# Designing an antibody against a lactococcin 972 family bacteriocin

A tryptophan on a loop is the landmark of this site, which belongs to a lactococcin 972 family bacteriocin from Latilactobacillus. The binder is an antibody Fv. Every structure and binding outcome here is a computer prediction, and none is measured.

Target sequence: MASAQAASADIPIASGQMELTQGQTPIMSCISKGGGTWYSGFSGTKVYSQYYHGSKKHSATAKNGWGAGVRNTQKAGIWAYSSVNSTLTGNKTYWAVY

Starting design: VH: EVQLVESGGGLVKPGGSLKLSCAASGFTFSSYVMSWVRQTPEKRLEWVAMIPTDPSKKYYPDSVKGRFTISRDNAKNTLYLQMSSLRSEDTAMYYCARLGTDIPFEYWGQGTLVTVSA VL: DIQMTQSPASQSASLGESVTITCLASQTVFADLAWYQQKPGKSPQLLIYAADKLADGVPSRFSGSGSGTKFSFKISSLQAEDFVSYYCQQDLALPYTFGGGTKLEIK

Predicted structure:
Amino acid sequence: MASAQAASADIPIASGQMELTQGQTPIMSCISKGGGTWYSGFSGTKVYSQYYHGSKKHSATAKNGWGAGVRNTQKAGIWAYSSVNSTLTGNKTYWAVY
Amino acid sequence: EVQLVESGGGLVKPGGSLKLSCAASGFTFSSYVMSWVRQTPEKRLEWVAMIPTDPSKKYYPDSVKGRFTISRDNAKNTLYLQMSSLRSEDTAMYYCARLGTDIPFEYWGQGTLVTVSA
Amino acid sequence: DIQMTQSPASQSASLGESVTITCLASQTVFADLAWYQQKPGKSPQLLIYAADKLADGVPSRFSGSGSGTKFSFKISSLQAEDFVSYYCQQDLALPYTFGGGTKLEIK
């Protein structure tokens, strides 16, 4: 007694991003990004993205200037975190709501 | 002119090893992120390895992690791919590629063929 | 991993027509999407990056559009040299992944 469920693509209903350069003031995003709360910046040698949405599936992504990106996707009510080694320029951070 | 010339491909039995080289010219090699991308006989393109300007930071997909090692010798303008524990599914044309600033695989070599067959 | 579904796998068209090729991502790639051309016996060549930006030296009859999960690649006024293969690729997250390719054939 078992049935398989087909997975569907995660189609975002809202998303955003920013670009970050080392040595400039990190910019904290406002709490109203897509109905959730978004933080992004540098911590140690890493660039990070943190995103929370209380009612919807969501994700946070960090990508460095070398092109290496990491995504973390979470259920409603759980913080999504991602980080990668930062570069001097070309760091990008993203959030998305599904 | 940016030029990337791969070599070292050949026929190898499963479980064997092979080392690919890519000679680079026409640009400041040490300033660019370099990668290997392969194309299977079915014409599927697969990313294989990436080494940025900090050569201690190497990236691989799970399919080759632990079996392949990307490296570079900036003094010789040469990119390498050491392959071990080769499998039949590793049979492909292997391309050396250079990434640009915010641009994926901007320049590609001509490729070197690796055939893994019993 | 982000799966890229490219359609159609093959398409016939006549000289001077326009064609559109579609790439679907299993998860958003925002605008981090590239298109490559590959002629028989040659390596791929970059045509479009960042969804809609032409690489240097690429003719303006090539264009890209889309964001998120759905992307289109269009060739206007097809020329004989355009009847080759095309691939999309996401560069948002590792592992980088490619679409399955589209072979464009002359009618």
């Amino acid at each position: 007694m078992a049935s398989a469920q087909a997975a569907s693509a995660d189609i975002p209903i809202a998303s955003g991003q920013m670009e970050l350069t080392q040595g400039q003031t990190p910019i904290m995003s406002c709490i109203s990004k897509g109905g959730g709360t978004w933080y992004s910046g540098f911590s140690g040698t890493k660039v990070y993205s943190q995103y929370y949405h209380g009612s919807k599936k969501h994700s946070a992504t960090a990508k460095n200037g070398w092109g290496a990106g990491v995504r973390n996707t979470q259920k409603a009510g759980i913080w999504a975190y991602s980080s990668v080694n930062s570069t001097l320029t070309g760091n990008k951070t993203y959030w998305a709501v599904y | 002119e940016v030029q990337l010339v791969e070599s070292g491909g050949g026929l190898v039995k499963p479980g064997g090893s092979l080392k690919l080289s890519c000679a680079a010219s026409g640009f400041t090699f040490s300033s660019y992120v370099m990668s290997w991308v392969r194309q299977t006989p079915e014409k599927r393109l697969e990313w294989v390895a990436m080494i940025p300007t900090d050569p201690s930071k190497k990236y691989y997909p799970d399919s080759v992690k632990g079996r392949f090692t990307i490296s570079r010798d900036n003094a010789k303008n040469t990119l390498y791919l050491q392959m071990s524990s080769l499998r039949s599914e590793d049979t492909a044309m292997y391309y050396c590629a250079r990434l640009g600033t915010d641009i994926p695989f901007e320049y590609w070599g001509q490729g070197t063929l690796v055939t893994v067959s019993a | 991993d982000i799966q890229m579904t490219q359609s159609p796998a093959s398409q016939s068209a006549s000289l001077g027509e326009s064609v559109t090729i579609t790439c679907l991502a299993s998860q958003t790639v925002f605008a981090d999407l590239a298109w490559y051309q590959q002629k028989p016996g040659k390596s791929p060549q970059l045509l479009i990056y960042a969804a809609d930006k032409l690489a240097d030296g690429v003719p303006s009859r090539f264009s890209g559009s889309g964001s998120g999960t759905k992307f289109s690649f269009k060739i206007s006024s097809l020329q004989a040299e355009d009847f080759v293969s095309y691939y999309c690729q996401q560069d948002l997250a590792l592992p980088y992944t490619f679409g399955g390719g589209t072979k464009l054939e002359i009618k």

Numbering runs sequentially along each chain, rather than by an antibody scheme. Binder residues are marked VH or VL, and all others belong to the target. At the start, VH gathers around that tryptophan, Trp66, while VL lies across strands bearing Lys63, Arg71 and Tyr94. Each variant is built on, and compared with, the working design, the best so far.

## Lysine in place of VL Phe30, leucine in place of VL Tyr96

Problem: What happens when CDR-L1 and CDR-L3 each give up an aromatic ring?

Solution: The pair is computed to be strongly unfavorable, with no reliable binding pose. Originally, VL Phe30 rests on Ser15, Tyr94, Trp95 and Ala96, and VL Tyr96 hydrogen-bonds to the Gly67 backbone. Lysine lacks the flat face and leucine the hydroxyl, so either could be responsible.

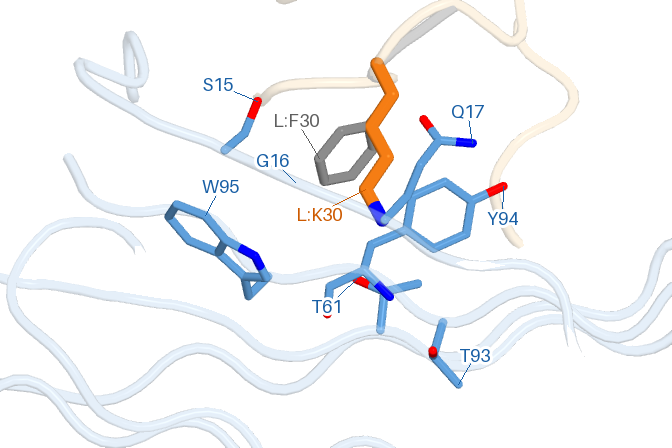
Lysine in place of VL Phe30, overlaid on the earlier pose near Ser15, Tyr94 and Trp95, with the old side chain gray, the new orange and the target blue. These views use one predicted model apiece and draw its polar contacts as dashes; a bond that most other predictions lack is treated as absent in the text.

## Asparagine in place of VH Asp54, phenylalanine in place of VH Leu99

Problem: How do a neutral amide in CDR-H2 and a ring in CDR-H3 fare?

Solution: They come out far behind in the prediction, and the model cannot place the antibody confidently. VH Asp54 lies against Trp66, which VH Leu99 only grazes. The added ring may crowd that loop, but neither substitution is tested alone.

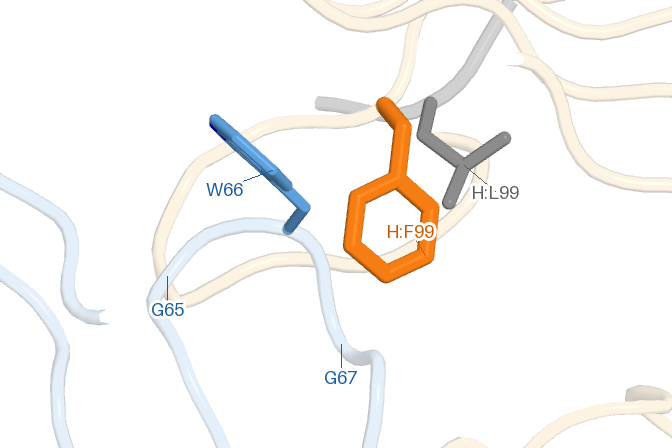
Phenylalanine in place of VH Leu99, with Gly65, Trp66 and Gly67.

## Glutamate in place of VL Asp32, tyrosine in place of VL Asp91

Problem: What follows from lengthening a CDR-L1 acid and replacing one in CDR-L3?

Solution: Predicted binding is about level, and the working design stays. Both aspartates form salt bridges with Lys63. VL Glu32 reaches Lys92 as well but drops a hydrogen bond to Tyr94, while VL Tyr91 keeps only the backbone hydrogen bond to Lys63. Gains and losses may cancel.

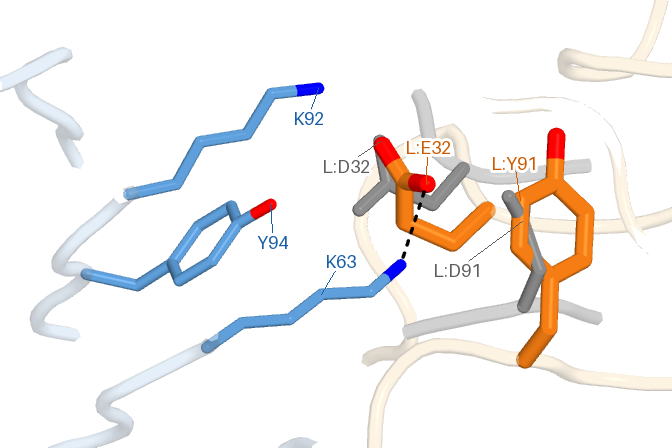
Glutamate in place of VL Asp32 and tyrosine in place of VL Asp91, with Lys63, Lys92 and Tyr94.

## Phenylalanine in place of VH Lys57, glutamate in place of VL Phe30

Problem: What if CDR-H2 gains a ring while CDR-L1 gains an acid?

Solution: The variant is computed to be highly unfavorable and has no dependable pose. VH Lys57 normally touches Trp66. A carboxylate probably suits the largely nonpolar patch beneath VL Phe30 poorly, though the VH substitution may contribute.

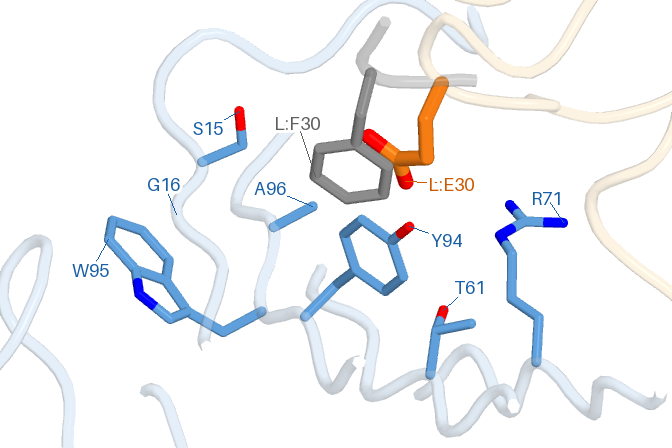
Glutamate in place of VL Phe30, with Ser15, Tyr94, Trp95 and Ala96.

## Isoleucine in place of VH Lys57, glutamate in place of VL Asp32

Problem: How does the longer CDR-L1 acid fare alongside a branched hydrocarbon in CDR-H2?

Solution: This pair comes out ahead in the prediction and becomes the working design. VH Ile57 keeps the Trp66 contact, offering the indole an uncharged surface. VL Glu32 adds a salt bridge to Lys92 while retaining both Lys63 and the Tyr94 hydrogen bond. Either or both could explain the gain.

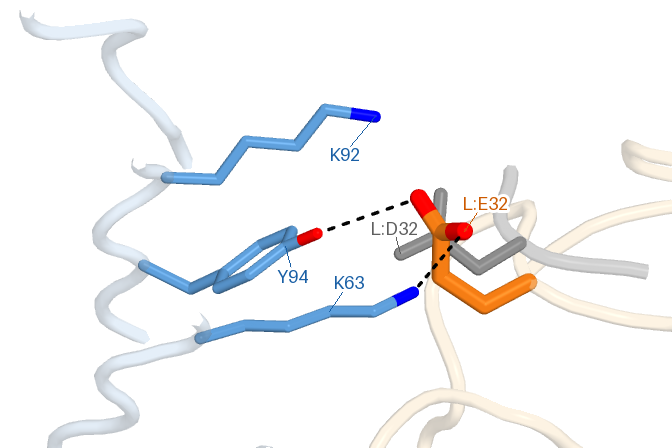
Glutamate in place of VL Asp32, with Lys63, Lys92 and Tyr94.

## Arginine in place of VH Ile57, serine in place of VL Asp91

Problem: What comes of a positive charge in CDR-H2 and a small hydroxyl in CDR-L3?

Solution: The result is computed to be strongly unfavorable. VH Arg57 still meets Trp66 and adds packing and a hydrogen bond with Asn85. VL Ser91 keeps the backbone bond to Lys63 but loses the salt bridge. The earlier tyrosine variant lost that bridge without falling behind, so this alone is an incomplete explanation.

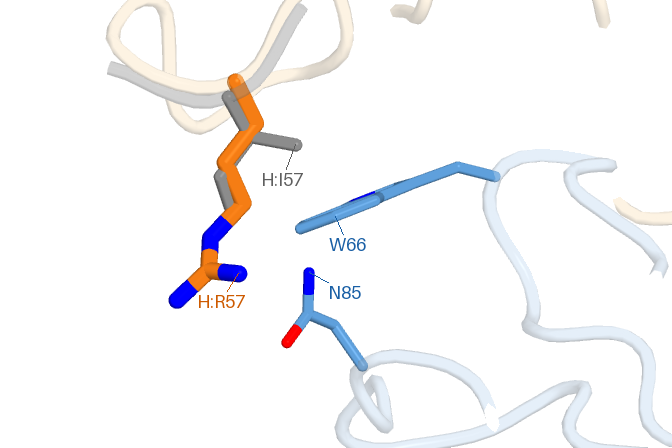
Arginine in place of VH Ile57, with Trp66 and Asn85.

## Aspartate in place of VH Tyr59, threonine in place of VL Leu94

Problem: How do smaller, more polar residues fare in CDR-H2 and CDR-L3?

Solution: The prediction puts them far behind, without a trustworthy pose. Both original side chains cover Ala68, and VL Leu94 also pairs its backbone with Gly69. The replacements plausibly give the alanine's methyl group too little nonpolar cover.

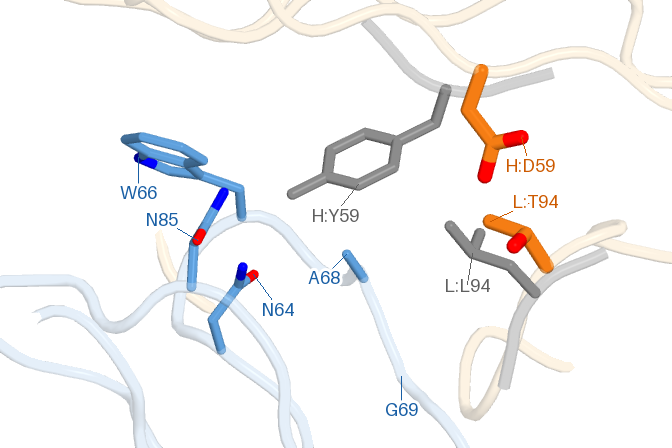
Aspartate in place of VH Tyr59 and threonine in place of VL Leu94, with Ala68 and Gly69.

## Aspartate in place of VL Thr28, asparagine in place of VL Leu92

Problem: What does added polarity do in CDR-L1 and CDR-L3?

Solution: It is computed to be very unfavorable, and no convincing complex emerges. VL Thr28 touches Pro12 and Tyr98 and makes a backbone hydrogen bond with Arg71, while VL Leu92 leans on Thr61 and Tyr94. Burying polar groups there may cost more in lost hydration than it returns.

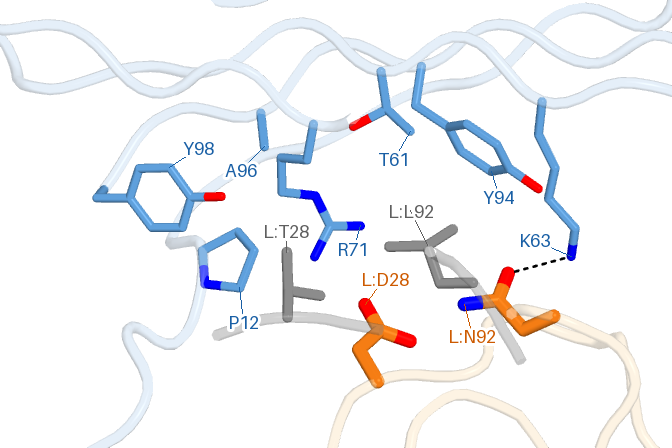
Aspartate in place of VL Thr28 and asparagine in place of VL Leu92, with Pro12, Thr61, Tyr94 and Tyr98.

## Methionine in place of VL Phe30

Problem: What happens when a flexible nonpolar chain replaces this CDR-L1 ring?

Solution: Methionine comes out behind in the prediction. It holds Ser15 and Tyr94 but lets go of Trp95 and Ala96, suggesting that the ring's breadth matters as well as its hydrophobicity.

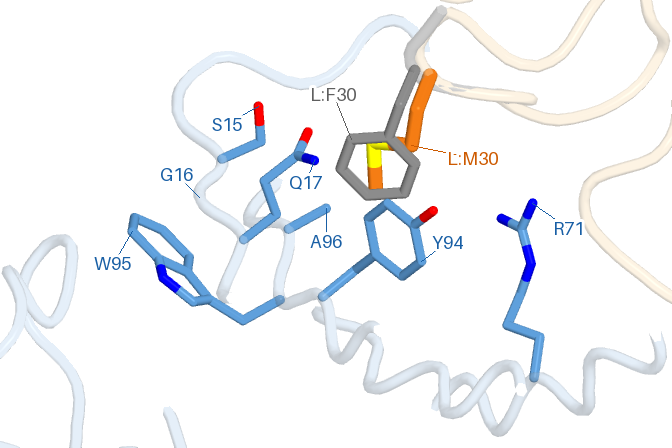
Methionine in place of VL Phe30, with Ser15, Tyr94, Trp95 and Ala96.

## Valine in place of VH Pro52, asparagine in place of VH Tyr59

Problem: How does CDR-H2 respond to these two substitutions?

Solution: Together they are computed to be markedly unfavorable. VH Val52 still touches Trp66, but VH Asn59 abandons Ala68. Elsewhere, VH Asp54 loses Trp66 and VL Thr28 loses Tyr98. A new backbone bond from VH Asp102 to Gly65 and packing of VL Tyr96 on Gly67 apparently fail to compensate.

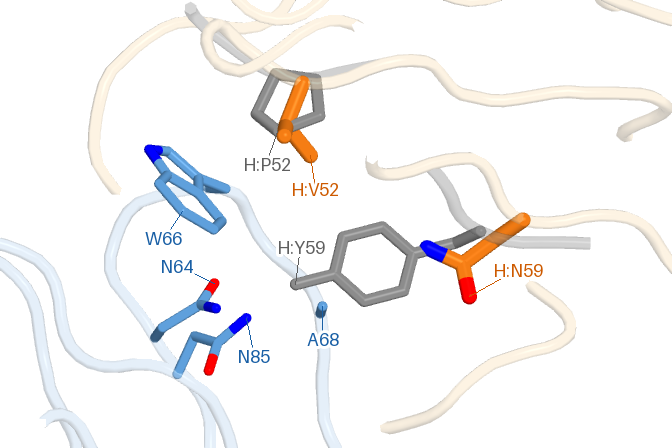
Valine in place of VH Pro52 and asparagine in place of VH Tyr59, with Trp66 and Ala68.

## Proline in place of VH Tyr59

Problem: What does a backbone-constraining ring do at this CDR-H2 position?

Solution: Proline falls far behind in the prediction, leaving the pose uncertain. As with aspartate and asparagine, the tyrosine's cover over Ala68 is probably what is missing, and proline may also distort the backbone.

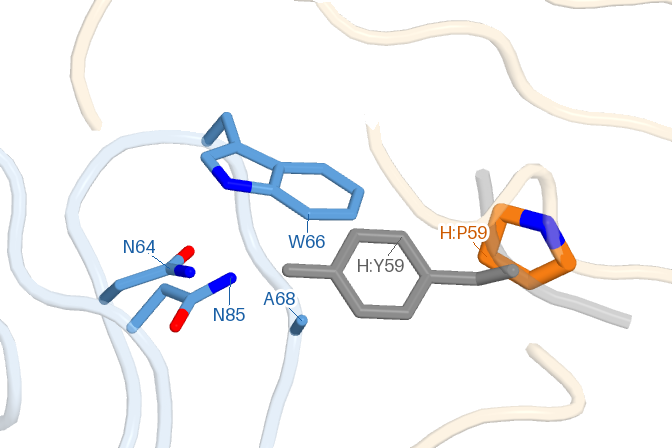
Proline in place of VH Tyr59, with Trp66 and Ala68.

## Glycine in place of VH Asp102

Problem: What if this CDR-H3 side chain is removed altogether?

Solution: The removal is computed to be favorable and is carried forward. VH Asp102 begins with a salt bridge to Lys92, but in the working design it has lost that partner and still sits near the like-charged Glu19. Glycine makes no lasting contact, so relief from repulsion is the likely benefit.

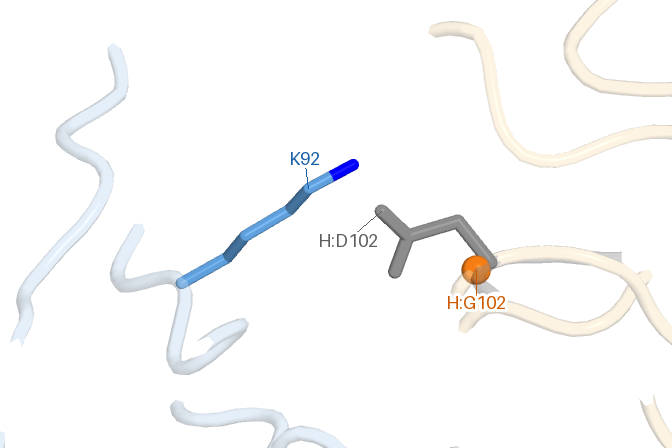
Glycine in place of VH Asp102, with Lys92.

## Alanine in place of VH Gly100, valine in place of VL Ala93

Problem: What does slightly more bulk do in CDR-H3 and CDR-L3?

Solution: The variant comes out ahead in the prediction, and both substitutions join the working design. Where VL Ala93 only brushes Gly69, valine settles against Gly69 and Val70, a natural nonpolar match. VH position 100 makes no consistent contact before or after, but could affect loop shape, so the credit cannot be divided.

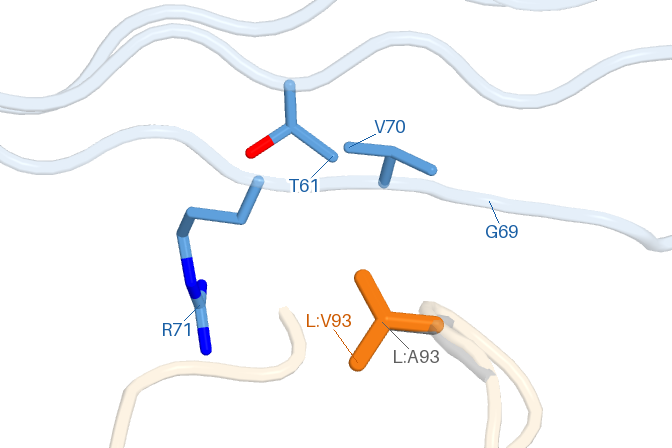
Valine in place of VL Ala93, with Gly69 and Val70.

## Isoleucine in place of VH Pro52, aspartate in place of VL Thr28

Problem: How does a branched residue in CDR-H2 combine with an acid in CDR-L1?

Solution: The combination is computed to be strongly unfavorable. VH Ile52 keeps Trp66, but VH Thr53 loses its hydrogen bond to that residue and VH Asp54 its packing. VL Asp28 retains Pro12 and the backbone bond with Arg71 but loses Tyr98, and VL Gln27 stops packing against Arg71. The proline may hold CDR-H2 in shape, though it is never changed alone.

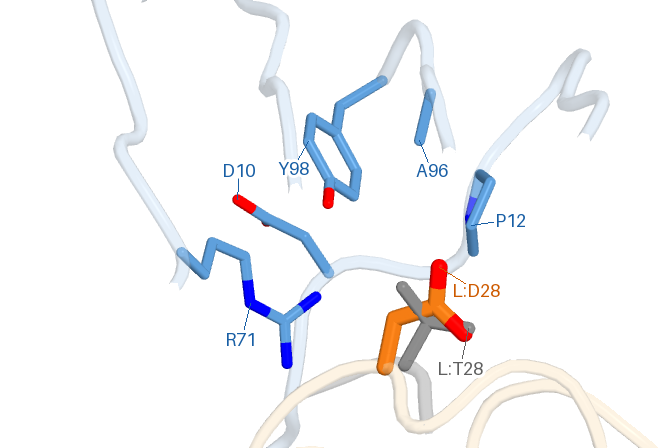
Aspartate in place of VL Thr28, with Pro12, Arg71 and Tyr98.

## Glutamate in place of VL Gln27

Problem: What happens when this CDR-L1 amide becomes an acid?

Solution: The prediction is essentially unchanged, so glutamine stays. A salt bridge to Arg71 replaces a hydrogen bond and packing with the same residue, apparently an even trade.

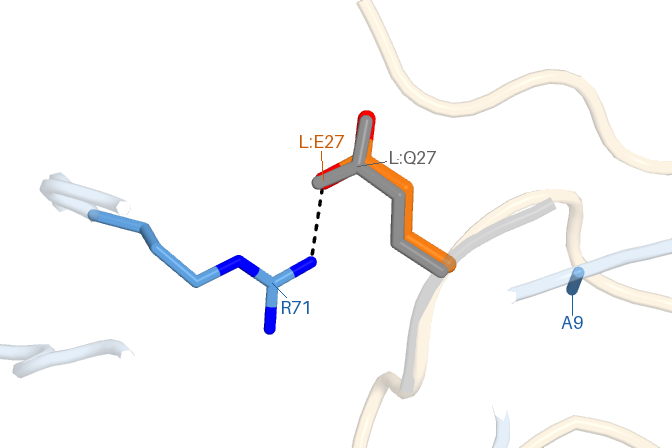
Glutamate in place of VL Gln27, with Ala9 and Arg71.

## Leucine in place of VL Phe30

Problem: How does a branched nonpolar side chain compare with the CDR-L1 ring?

Solution: Leucine comes out far behind in the prediction. Of the ring's current partners, Ser15, Tyr94 and Ala96, it keeps only Tyr94, and VL Gln27 no longer packs against Arg71. Like methionine, it seems unable to span the patch.

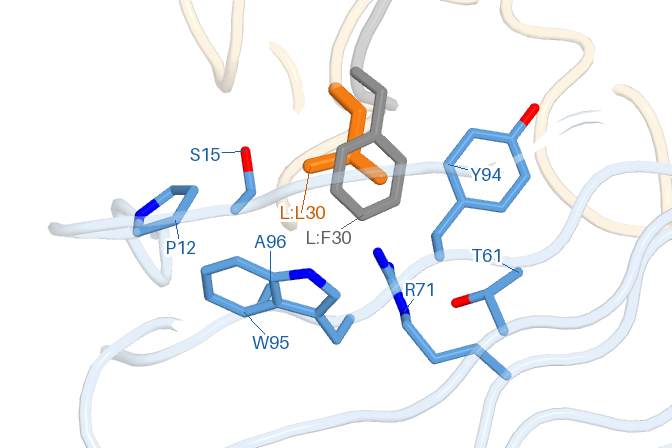
Leucine in place of VL Phe30, with Ser15, Tyr94 and Ala96.

## Tyrosine in place of VL Thr28

Problem: What does a larger, aromatic residue do here in CDR-L1?

Solution: The computed outcome is roughly neutral, and threonine remains. VL Tyr28 keeps Pro12 and the backbone bond with Arg71 but loses Tyr98. Packing also lapses between VL Gln27 and Arg71, and between VL Phe30 and Ala96. The contacts do not explain why these losses cost so little.

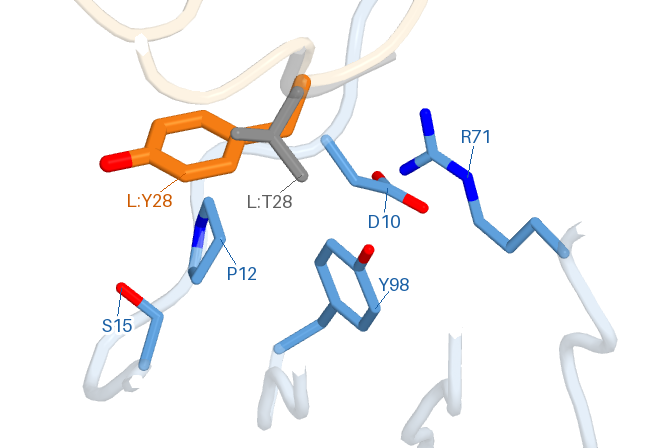
Tyrosine in place of VL Thr28, with Pro12, Arg71 and Tyr98.

## What this target wants from a binder

The best design carries VH Ile57, Ala100 and Gly102 with VL Glu32 and Val93. It comes out far ahead of the start in the prediction, with a confidently modelled interface.

Final design: VH: EVQLVESGGGLVKPGGSLKLSCAASGFTFSSYVMSWVRQTPEKRLEWVAMIPTDPSIKYYPDSVKGRFTISRDNAKNTLYLQMSSLRSEDTAMYYCARLATGIPFEYWGQGTLVTVSA VL: DIQMTQSPASQSASLGESVTITCLASQTVFAELAWYQQKPGKSPQLLIYAADKLADGVPSRFSGSGSGTKFSFKISSLQAEDFVSYYCQQDLVLPYTFGGGTKLEIK

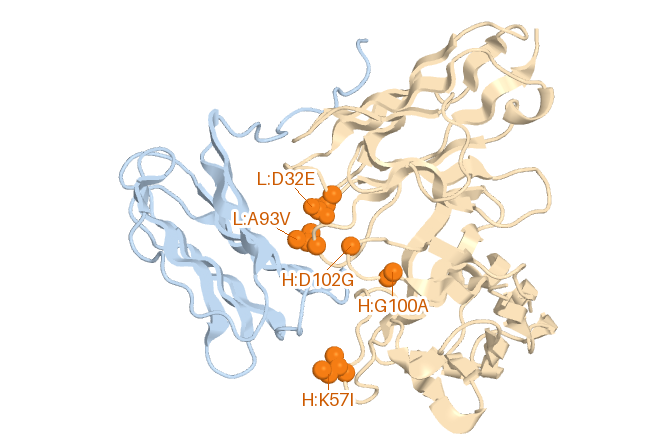
The final complex, with the target pale blue, the binder pale orange and the side chains that differ from the start as orange spheres.

The predictions favor close packing around Trp66, supplied by VH Val33, Pro52, Asp54 and Ile57, with a hydrogen bond from VH Thr53. Ala68 takes large, mostly nonpolar cover from VH Met50, VH Tyr59 and VL Leu94. Across the strands, they favor a broad ring at VL Phe30, and nonpolar side chains at VL Leu92 and Val93. VL Glu32 and Asp91 supply acids for Lys63, with the longer one also reaching Lys92. VL positions 27 and 28 allow some variety.

The predictions argue against shrinking VL Phe30 or VH Tyr59, and against leaving an unpaired acid near Glu19. On the weaker evidence of paired substitutions, they also discourage replacing VH Pro52 or putting polar residues at VL Leu92 and Leu94.